# Design review of a nanobody against ThiS

The target is thiamine biosynthesis protein ThiS from the Bacteroidota/Chlorobiota group.

Target sequence: MNIKINGEILELNEKTNLSEFVTHRLNGKEPRGIAVALNDMIIPKSKWNETILSENDNVEIVHAVQGG

Starting nanobody, numbered sequentially along the chain: QVQLQESGGGLVQPGGSLTLSCAASGYTNNTVATGWFRQAPGKENEGVAAIFVSPPRTTYADSVKGRFTISRDNAKDTVYLRMNSLKPEDTAIYYCASFVYDEEDEDVYTYWGQGTQVTVSS

A model of the two together, with the target as the first chain:
Amino acid sequence: MNIKINGEILELNEKTNLSEFVTHRLNGKEPRGIAVALNDMIIPKSKWNETILSENDNVEIVHAVQGG
Amino acid sequence: QVQLQESGGGLVQPGGSLTLSCAASGYTNNTVATGWFRQAPGKENEGVAAIFVSPPRTTYADSVKGRFTISRDNAKDTVYLRMNSLKPEDTAIYYCASFVYDEEDEDVYTYWGQGTQVTVSS
Repeated sequence: MNIKINGEILELNEKTNLSEFVTHRLNGKEPRGIAVALNDMIIPKSKWNETILSENDNVEIVHAVQGG
Repeated sequence: QVQLQESGGGLVQPGGSLTLSCAASGYTNNTVATGWFRQAPGKENEGVAAIFVSPPRTTYADSVKGRFTISRDNAKDTVYLRMNSLKPEDTAIYYCASFVYDEEDEDVYTYWGQGTQVTVSS
């Protein structure tokens, strides 16, 4: 299935929850210092494991610290 | 710690308007976003609207687009949800949630208000 992540199209081979997706996107690192929006609605971290991605979902990862 | 208090709920007729407030206190300088969520009896909690701090941006669930407006008063640390053209299906407990970066833990935490009831009925 295809999803959008920060404006880029990404193909997923399997059904994935938001927690798994975010962890994979961060190369296995802990998802620290970020907030996540799904289809323009921010999703609390406590809900990531139960939030299942669907075809054409739009995911946005927002980094709290923009410095550097 | 961040503490949130919702207000402005009540009983209104279909087609009516309400404005909800979400007043924040505590360490609010590192807020990433504030969102409004609602839970109707027997239903799952759903996102309604959100306002992001940087870059400034607002978002809405499809079911409320064109009827609801989220805004923020930075001087009062208060986020508002202006609800127009209310429908019976908007009946729910409305919660605000703030997503705040904690410099010590280097992570984002979610803080919830206690909820305010909105009832839209003839």

All structures and binding outcomes here are computed predictions, not measurements.

Trial 1. S54A/E106F changes binder Ser54 in CDR2, which has no stable target contact, and Glu106 in CDR3, whose backbone hydrogen-bonds to that of target Gly33. The variant ranks about level with the starting design, which remains the incumbent. Phe106 keeps the bond, plausibly because it needs no side-chain atoms.

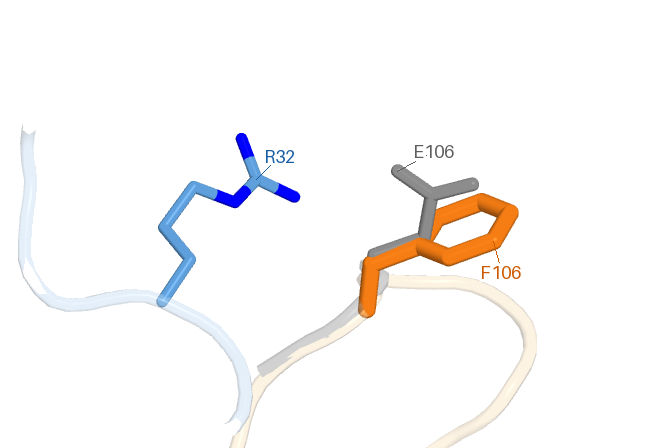
E106F beside target Arg32, with the old side chain gray, the new one orange and the target blue. The close-ups each come from a single predicted structure, whose polar contacts are dashed; the description keeps to bonds found in a majority of the models.

Trial 2. R57L/F99G/E106F combines the same change at 106 with replacements of binder Arg57, salt-bridged to target Asp40 and Glu60, and binder Phe99, which rests on target Ile42 and Pro44. Predicted affinity is far lower. No reliable pose emerges; losing both a charge pairing and a large hydrophobic side chain is a likely cause.

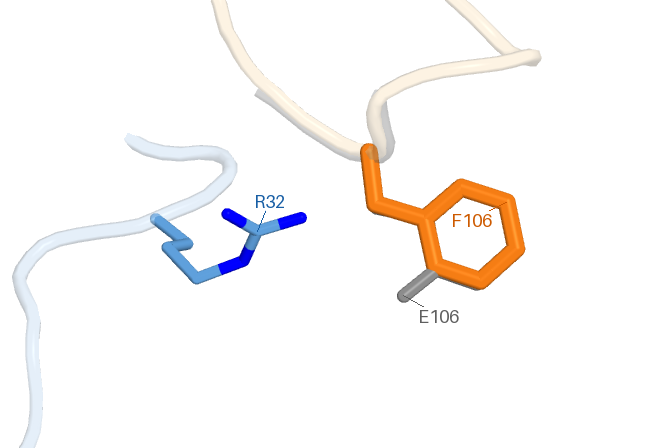
E106F near target Arg32, with the variant laid onto the incumbent's pose.

Trial 3. T31I/F99L alters Thr31 in CDR1, which lacks a consistent contact, and Phe99, the binder's cover for target Ile42 and Pro44. The variant ranks lower. Its placement is uncertain, so contacts cannot show which change is responsible.

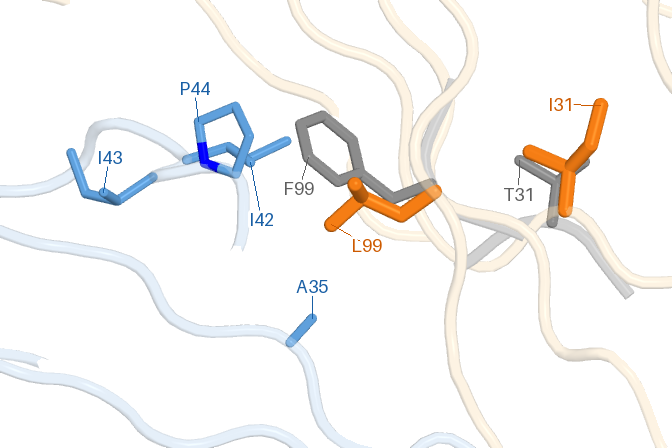
T31I/F99L with target Ala35, Ile42, Ile43 and Pro44.

Trial 4. F99L/Y101F/V108D changes Phe99 again, along with binder Tyr101, which touches target Gly33, Ala64 and Val65, and binder Val108, which lies against target Gly33 and Ile34. This combination ranks far lower. It has no dependable pose. Placing a carboxylate against a nonpolar patch may be costly, though that change is not isolated.

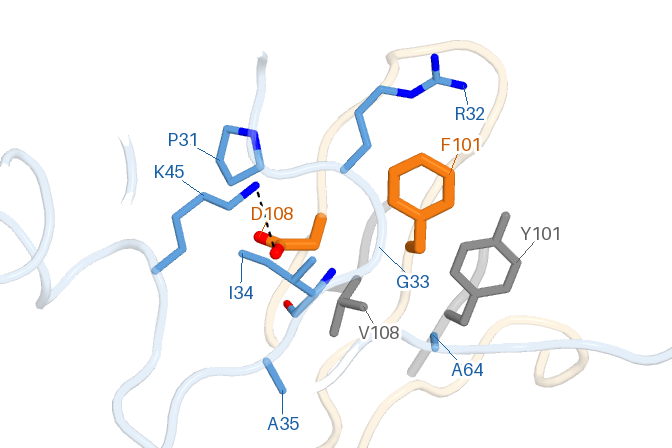
Y101F/V108D among target residues including Gly33, Ile34 and Ala64.

Trial 5. In F52W/E106F/T110D, the outgoing binder residues are Phe52, against target Ile42; Glu106, backbone-bonded to target Gly33; and Thr110, against target Pro44. Predicted affinity is far higher, and the variant becomes the incumbent. Trp52 spans target Ala37, Ile42 and Val62, Phe106 keeps the backbone bond, and Asp110 only grazes Pro44. The larger indole probably covers the hydrophobic surface better, but the credit belongs to the changes jointly.

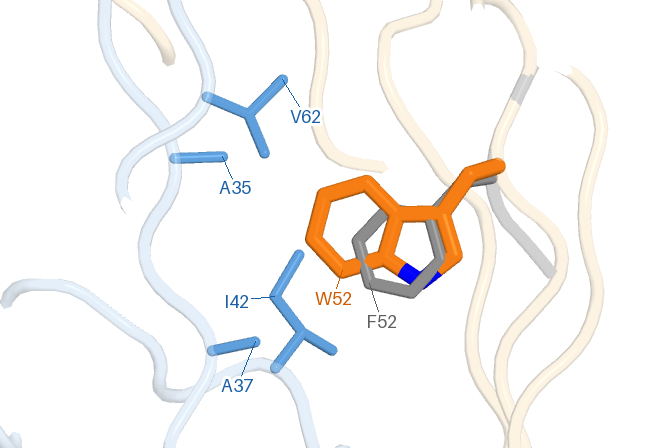
F52W with target Ala35, Ala37, Ile42 and Val62.

Trial 6. S54A/Y101R replaces the binder's noncontacting Ser54 and its Tyr101, which lies over target Gly33, Ala64 and Val65. The result ranks far lower than the incumbent and cannot be placed reliably. Since S54A was tolerated in trial 1, the likelier problem is a flexible, charged arginine on a surface suited to a flat ring.

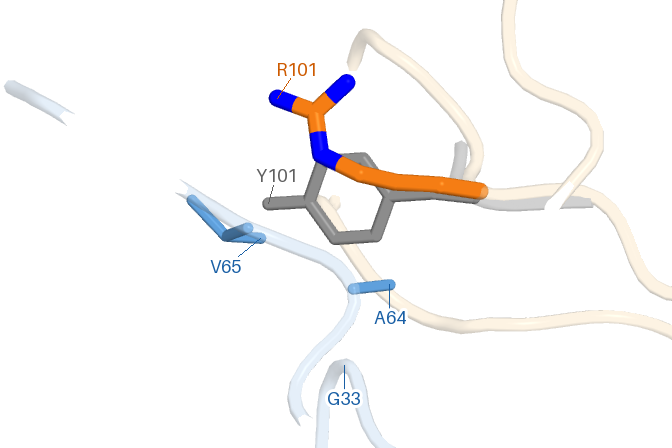
Y101R with target Gly33, Ala64 and Val65.

Trial 7. A50I/T59I/V108I puts isoleucine at three binder sites: Ala50 skims target Ile42, Thr59 touches target Asp40 and hydrogen-bonds to its backbone, and Val108 meets target Gly33 and Ile34. Predicted affinity is far lower. The nanobody docks differently, with Ile50 on target Ala35, Ile59 on target Ala37, Asp40, Met41 and Ile42, and Ile108 backbone-bonded to target Val65. Extra bulk and the missing threonine hydroxyl may disfavor the original fit.

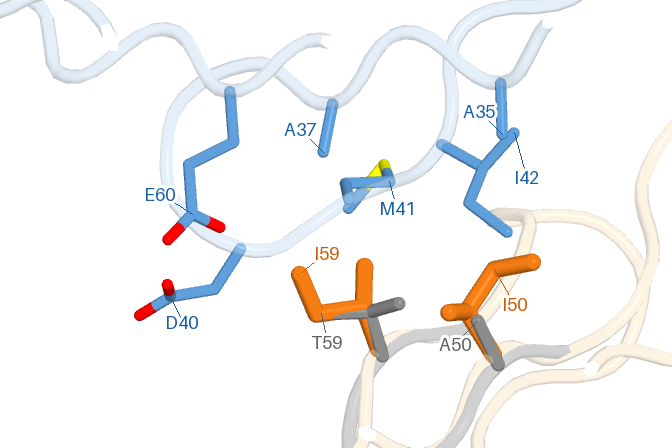
A50I/T59I near target Ala35, Ala37, Asp40 and Ile42, with the old binder laid onto the new pose.

Trial 8. A33Y/D105Q changes binder Ala33, in marginal contact with target Ile42, and binder Asp105, whose backbone hydrogen-bonds to target Arg32. The pair ranks far lower. Gln105 keeps that bond, while Tyr33 reaches target Met41 and Ile42 and hydrogen-bonds to the latter's backbone. These added contacts do not explain the loss.

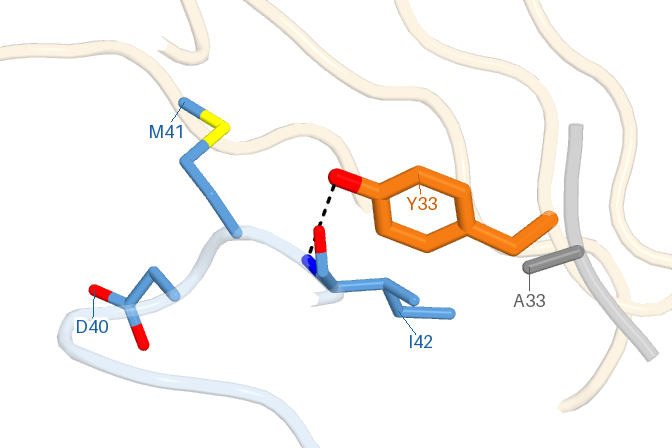
A33Y with target Asp40, Met41 and Ile42.

Trial 9. F99Q/F106G/D110T alters three CDR3 residues: Phe99 on target Ile42 and Pro44, Phe106 with its backbone bond to target Gly33, and Asp110 at the edge of Pro44. Predicted affinity comes out far lower. Gln99 retains only Ile42, Gly106 keeps the bond, and Thr110 regains Pro44. A polar amide probably suits this hydrophobic patch poorly, and glycine may loosen the loop.

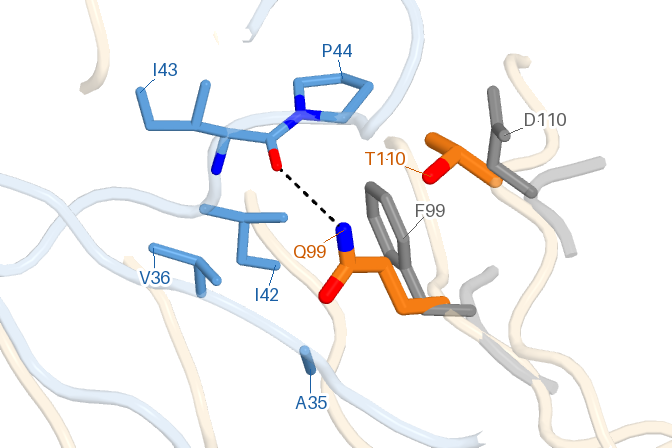
F99Q/D110T with target residues including Ala35, Ile42 and Pro44.

Trial 10. R57K/F99Q swaps binder Arg57, now salt-bridged only to target Glu60, and binder Phe99, on target Ile42 and Pro44. This variant ranks far lower, with no trustworthy pose. Glutamine at 99 is again suspect, although lysine may also fail to reproduce arginine's bonding geometry.

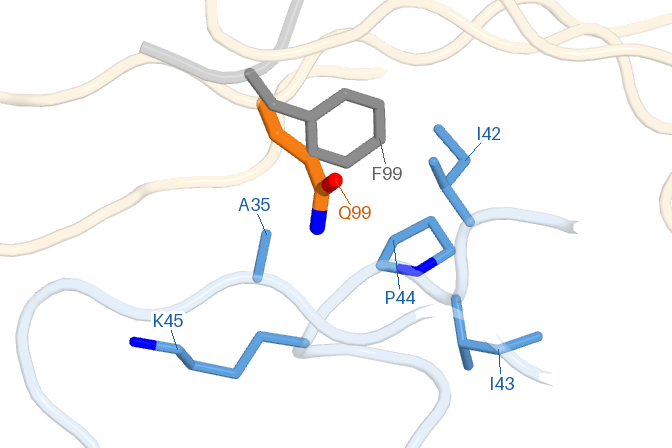
F99Q with target Ala35 and Ile42 through Lys45.

Trial 11. F99L/D107V changes the same Phe99 and binder Asp107, which touches target Arg32, hydrogen-bonds to the target's Gly33 backbone and forms a salt bridge with its Lys45. The variant ranks higher and becomes the incumbent. Leu99 holds target Ile42 and Pro44, and Val107 leans on Lys45. Binder Ala50, Phe106 and Asp110 gain contact with target Ile42, Arg32 and Pro44, respectively, while binder Trp52 leaves target Ala37 and binder Asp105 loses its bond to Arg32. New packing may outweigh the lost polar bonds. Leucine is evidently acceptable at 99 here, so trials 3 and 4 may reflect its companion changes or the earlier background.

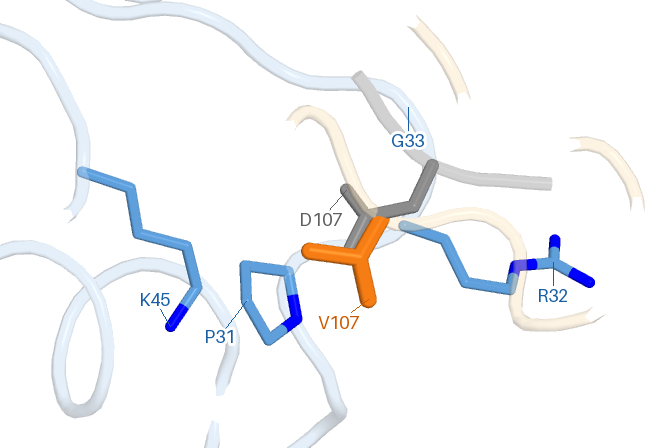
D107V with target Pro31, Arg32, Gly33 and Lys45.

Trial 12. D105T/Y109L replaces Asp105 and Tyr109 in CDR3, neither of which holds a stable target contact in the incumbent. Predicted affinity is higher, and both changes carry forward. Neither new residue engages the target consistently, but binder Ala33 now settles against target Ile42. An indirect effect on loop shape is possible, though the contacts do not establish it.

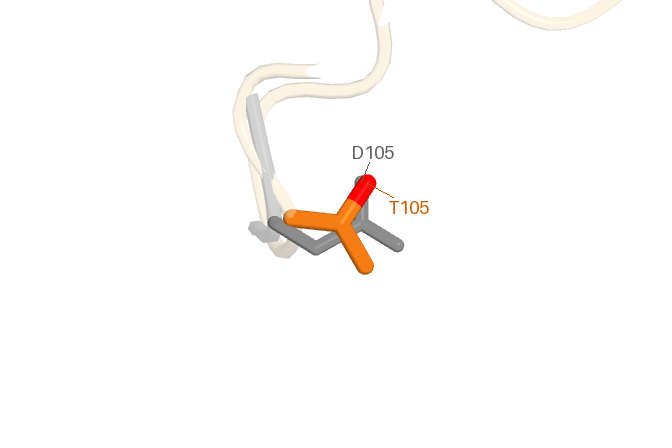
D105T, with no target residue near enough to draw.

Trial 13. F106E/D110T restores two starting residues. Binder Phe106 lies against target Arg32 and backbone-bonds to target Gly33; binder Asp110 now touches target Pro44 and Ser46, hydrogen-bonding to Ser46 and to the target backbone at Lys45 and Ser46. The reversion ranks far lower and yields no reliable pose. At least one of these residues therefore seems important, perhaps through the ring's contact with arginine or the carboxylate's acceptance of hydrogen bonds.

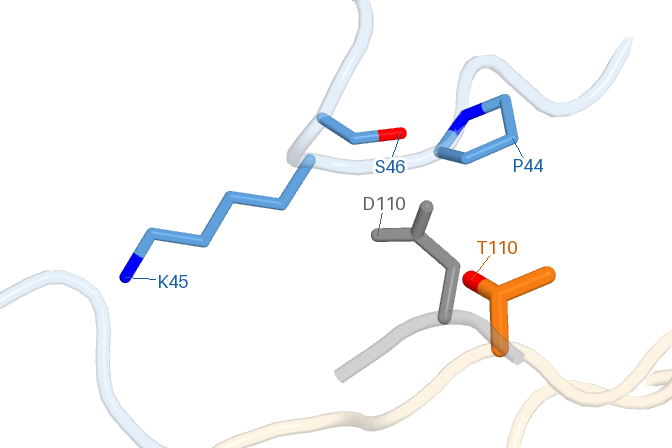
D110T with target Pro44, Lys45 and Ser46.

Trial 14. A50F/L99M changes binder Ala50 and Leu99, which both touch target Ile42, with Leu99 also on target Pro44. Predicted affinity is far lower. Met99 keeps both contacts and Phe50 adds target Met41, but binder Ala33 and Phe37 lose Ile42. As in trial 7, bulk at 50 may disturb the surrounding fit, although methionine could contribute.

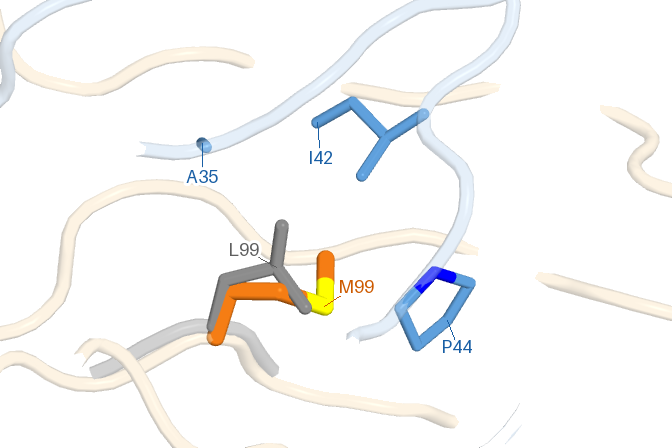
L99M with target Ala35, Ile42 and Pro44.

Trial 15. A33P/G35I/T105N replaces binder Ala33, which touches target Ile42, binder Gly35, which just brushes it, and the noncontacting Thr105 of CDR3. The design ranks far lower, and its docking is unresolved. Proline may distort CDR1, and isoleucine may crowd the space around Ile42.

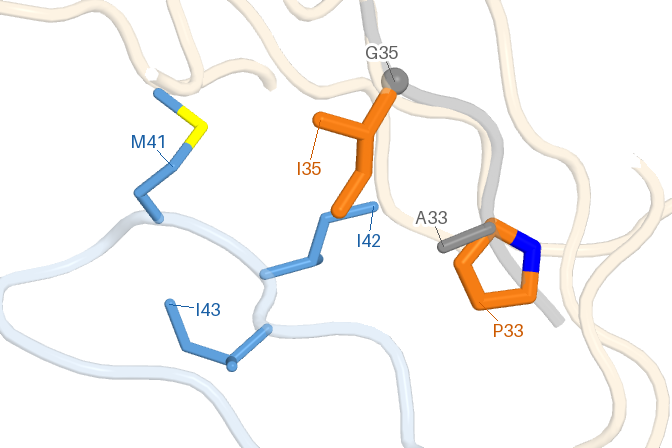
A33P/G35I near target Met41, Ile42 and Ile43, with the variant laid onto the incumbent's pose.

Trial 16. W52A/Y101A/F106Y changes three binder aromatics: Trp52 on target Ala35, Ile42 and Val62; Tyr101 on target Gly33 and Val65; and Phe106 on target Arg32, with its backbone bond to Gly33. Predicted affinity is far lower, and no pose is well supported. Removing two large rings probably matters more than adding a hydroxyl at 106.

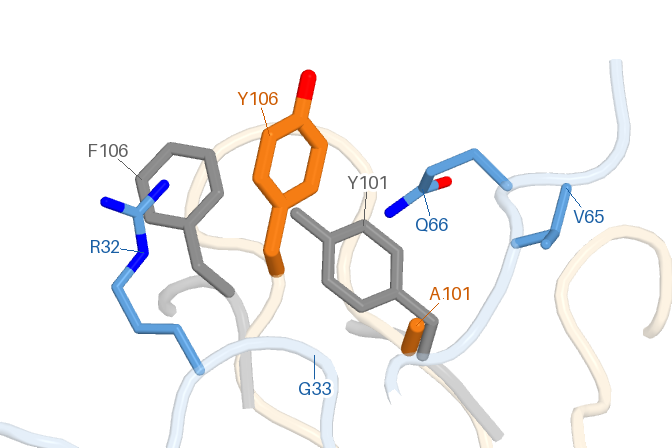
Y101A/F106Y with target Arg32, Gly33, Val65 and Gln66.

The best design is the incumbent from trial 12, carrying F52W/F99L/D105T/E106F/D107V/Y109L/T110D. It ranks far higher than the start, and its interface is predicted with confidence.

Final sequence: QVQLQESGGGLVQPGGSLTLSCAASGYTNNTVATGWFRQAPGKENEGVAAIWVSPPRTTYADSVKGRFTISRDNAKDTVYLRMNSLKPEDTAIYYCASLVYDEETFVVLDYWGQGTQVTVSS

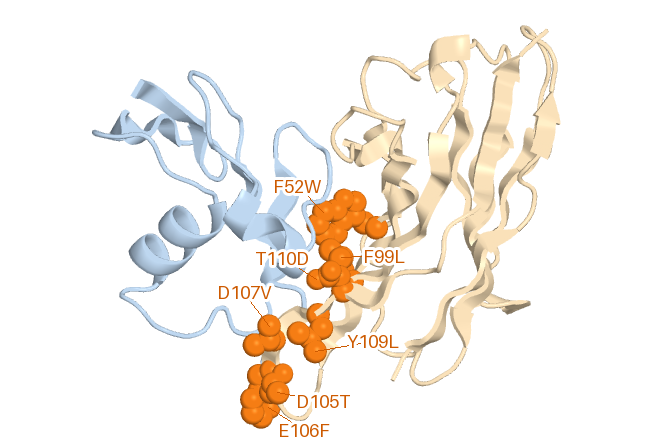
The final complex, with the target pale blue, the binder pale orange and side chains that differ from the start as orange spheres.

The predictions favor a binder that closely surrounds target Ile42 and Pro44 with hydrophobic side chains, though every trial combines changes and single-position preferences remain inferences. Binder Trp52 and Leu99 supply that cover, together with framework Phe37 and Trp112. Position 99 accommodates leucine or phenylalanine, while nearby binder positions 33, 35 and 50 appear best kept small.

Around this center, the predictions favor binder Tyr101 over target Gly33 and Val65, and nonpolar Val108 against target Gly33 and Ile34. They also favor a phenylalanine at 106 beside target Arg32, with its backbone bonded to Gly33. The binder's retained polar anchors are Arg57 to target Glu60, Thr59 to the target's Asp40 backbone, and Asp110 to target Lys45 and Ser46. The salt bridge from binder position 107 appears dispensable.

The changes to avoid, on these predictions, are added bulk at 33, 35 or 50, glycine or glutamine at 99, charge at 101 or 108, and joint loss of Trp52 and Tyr101 or of Phe106 and Asp110. A larger side chain can add contacts in a design that still ranks lower, so the fit of its neighbors around target Ile42 deserves equal attention.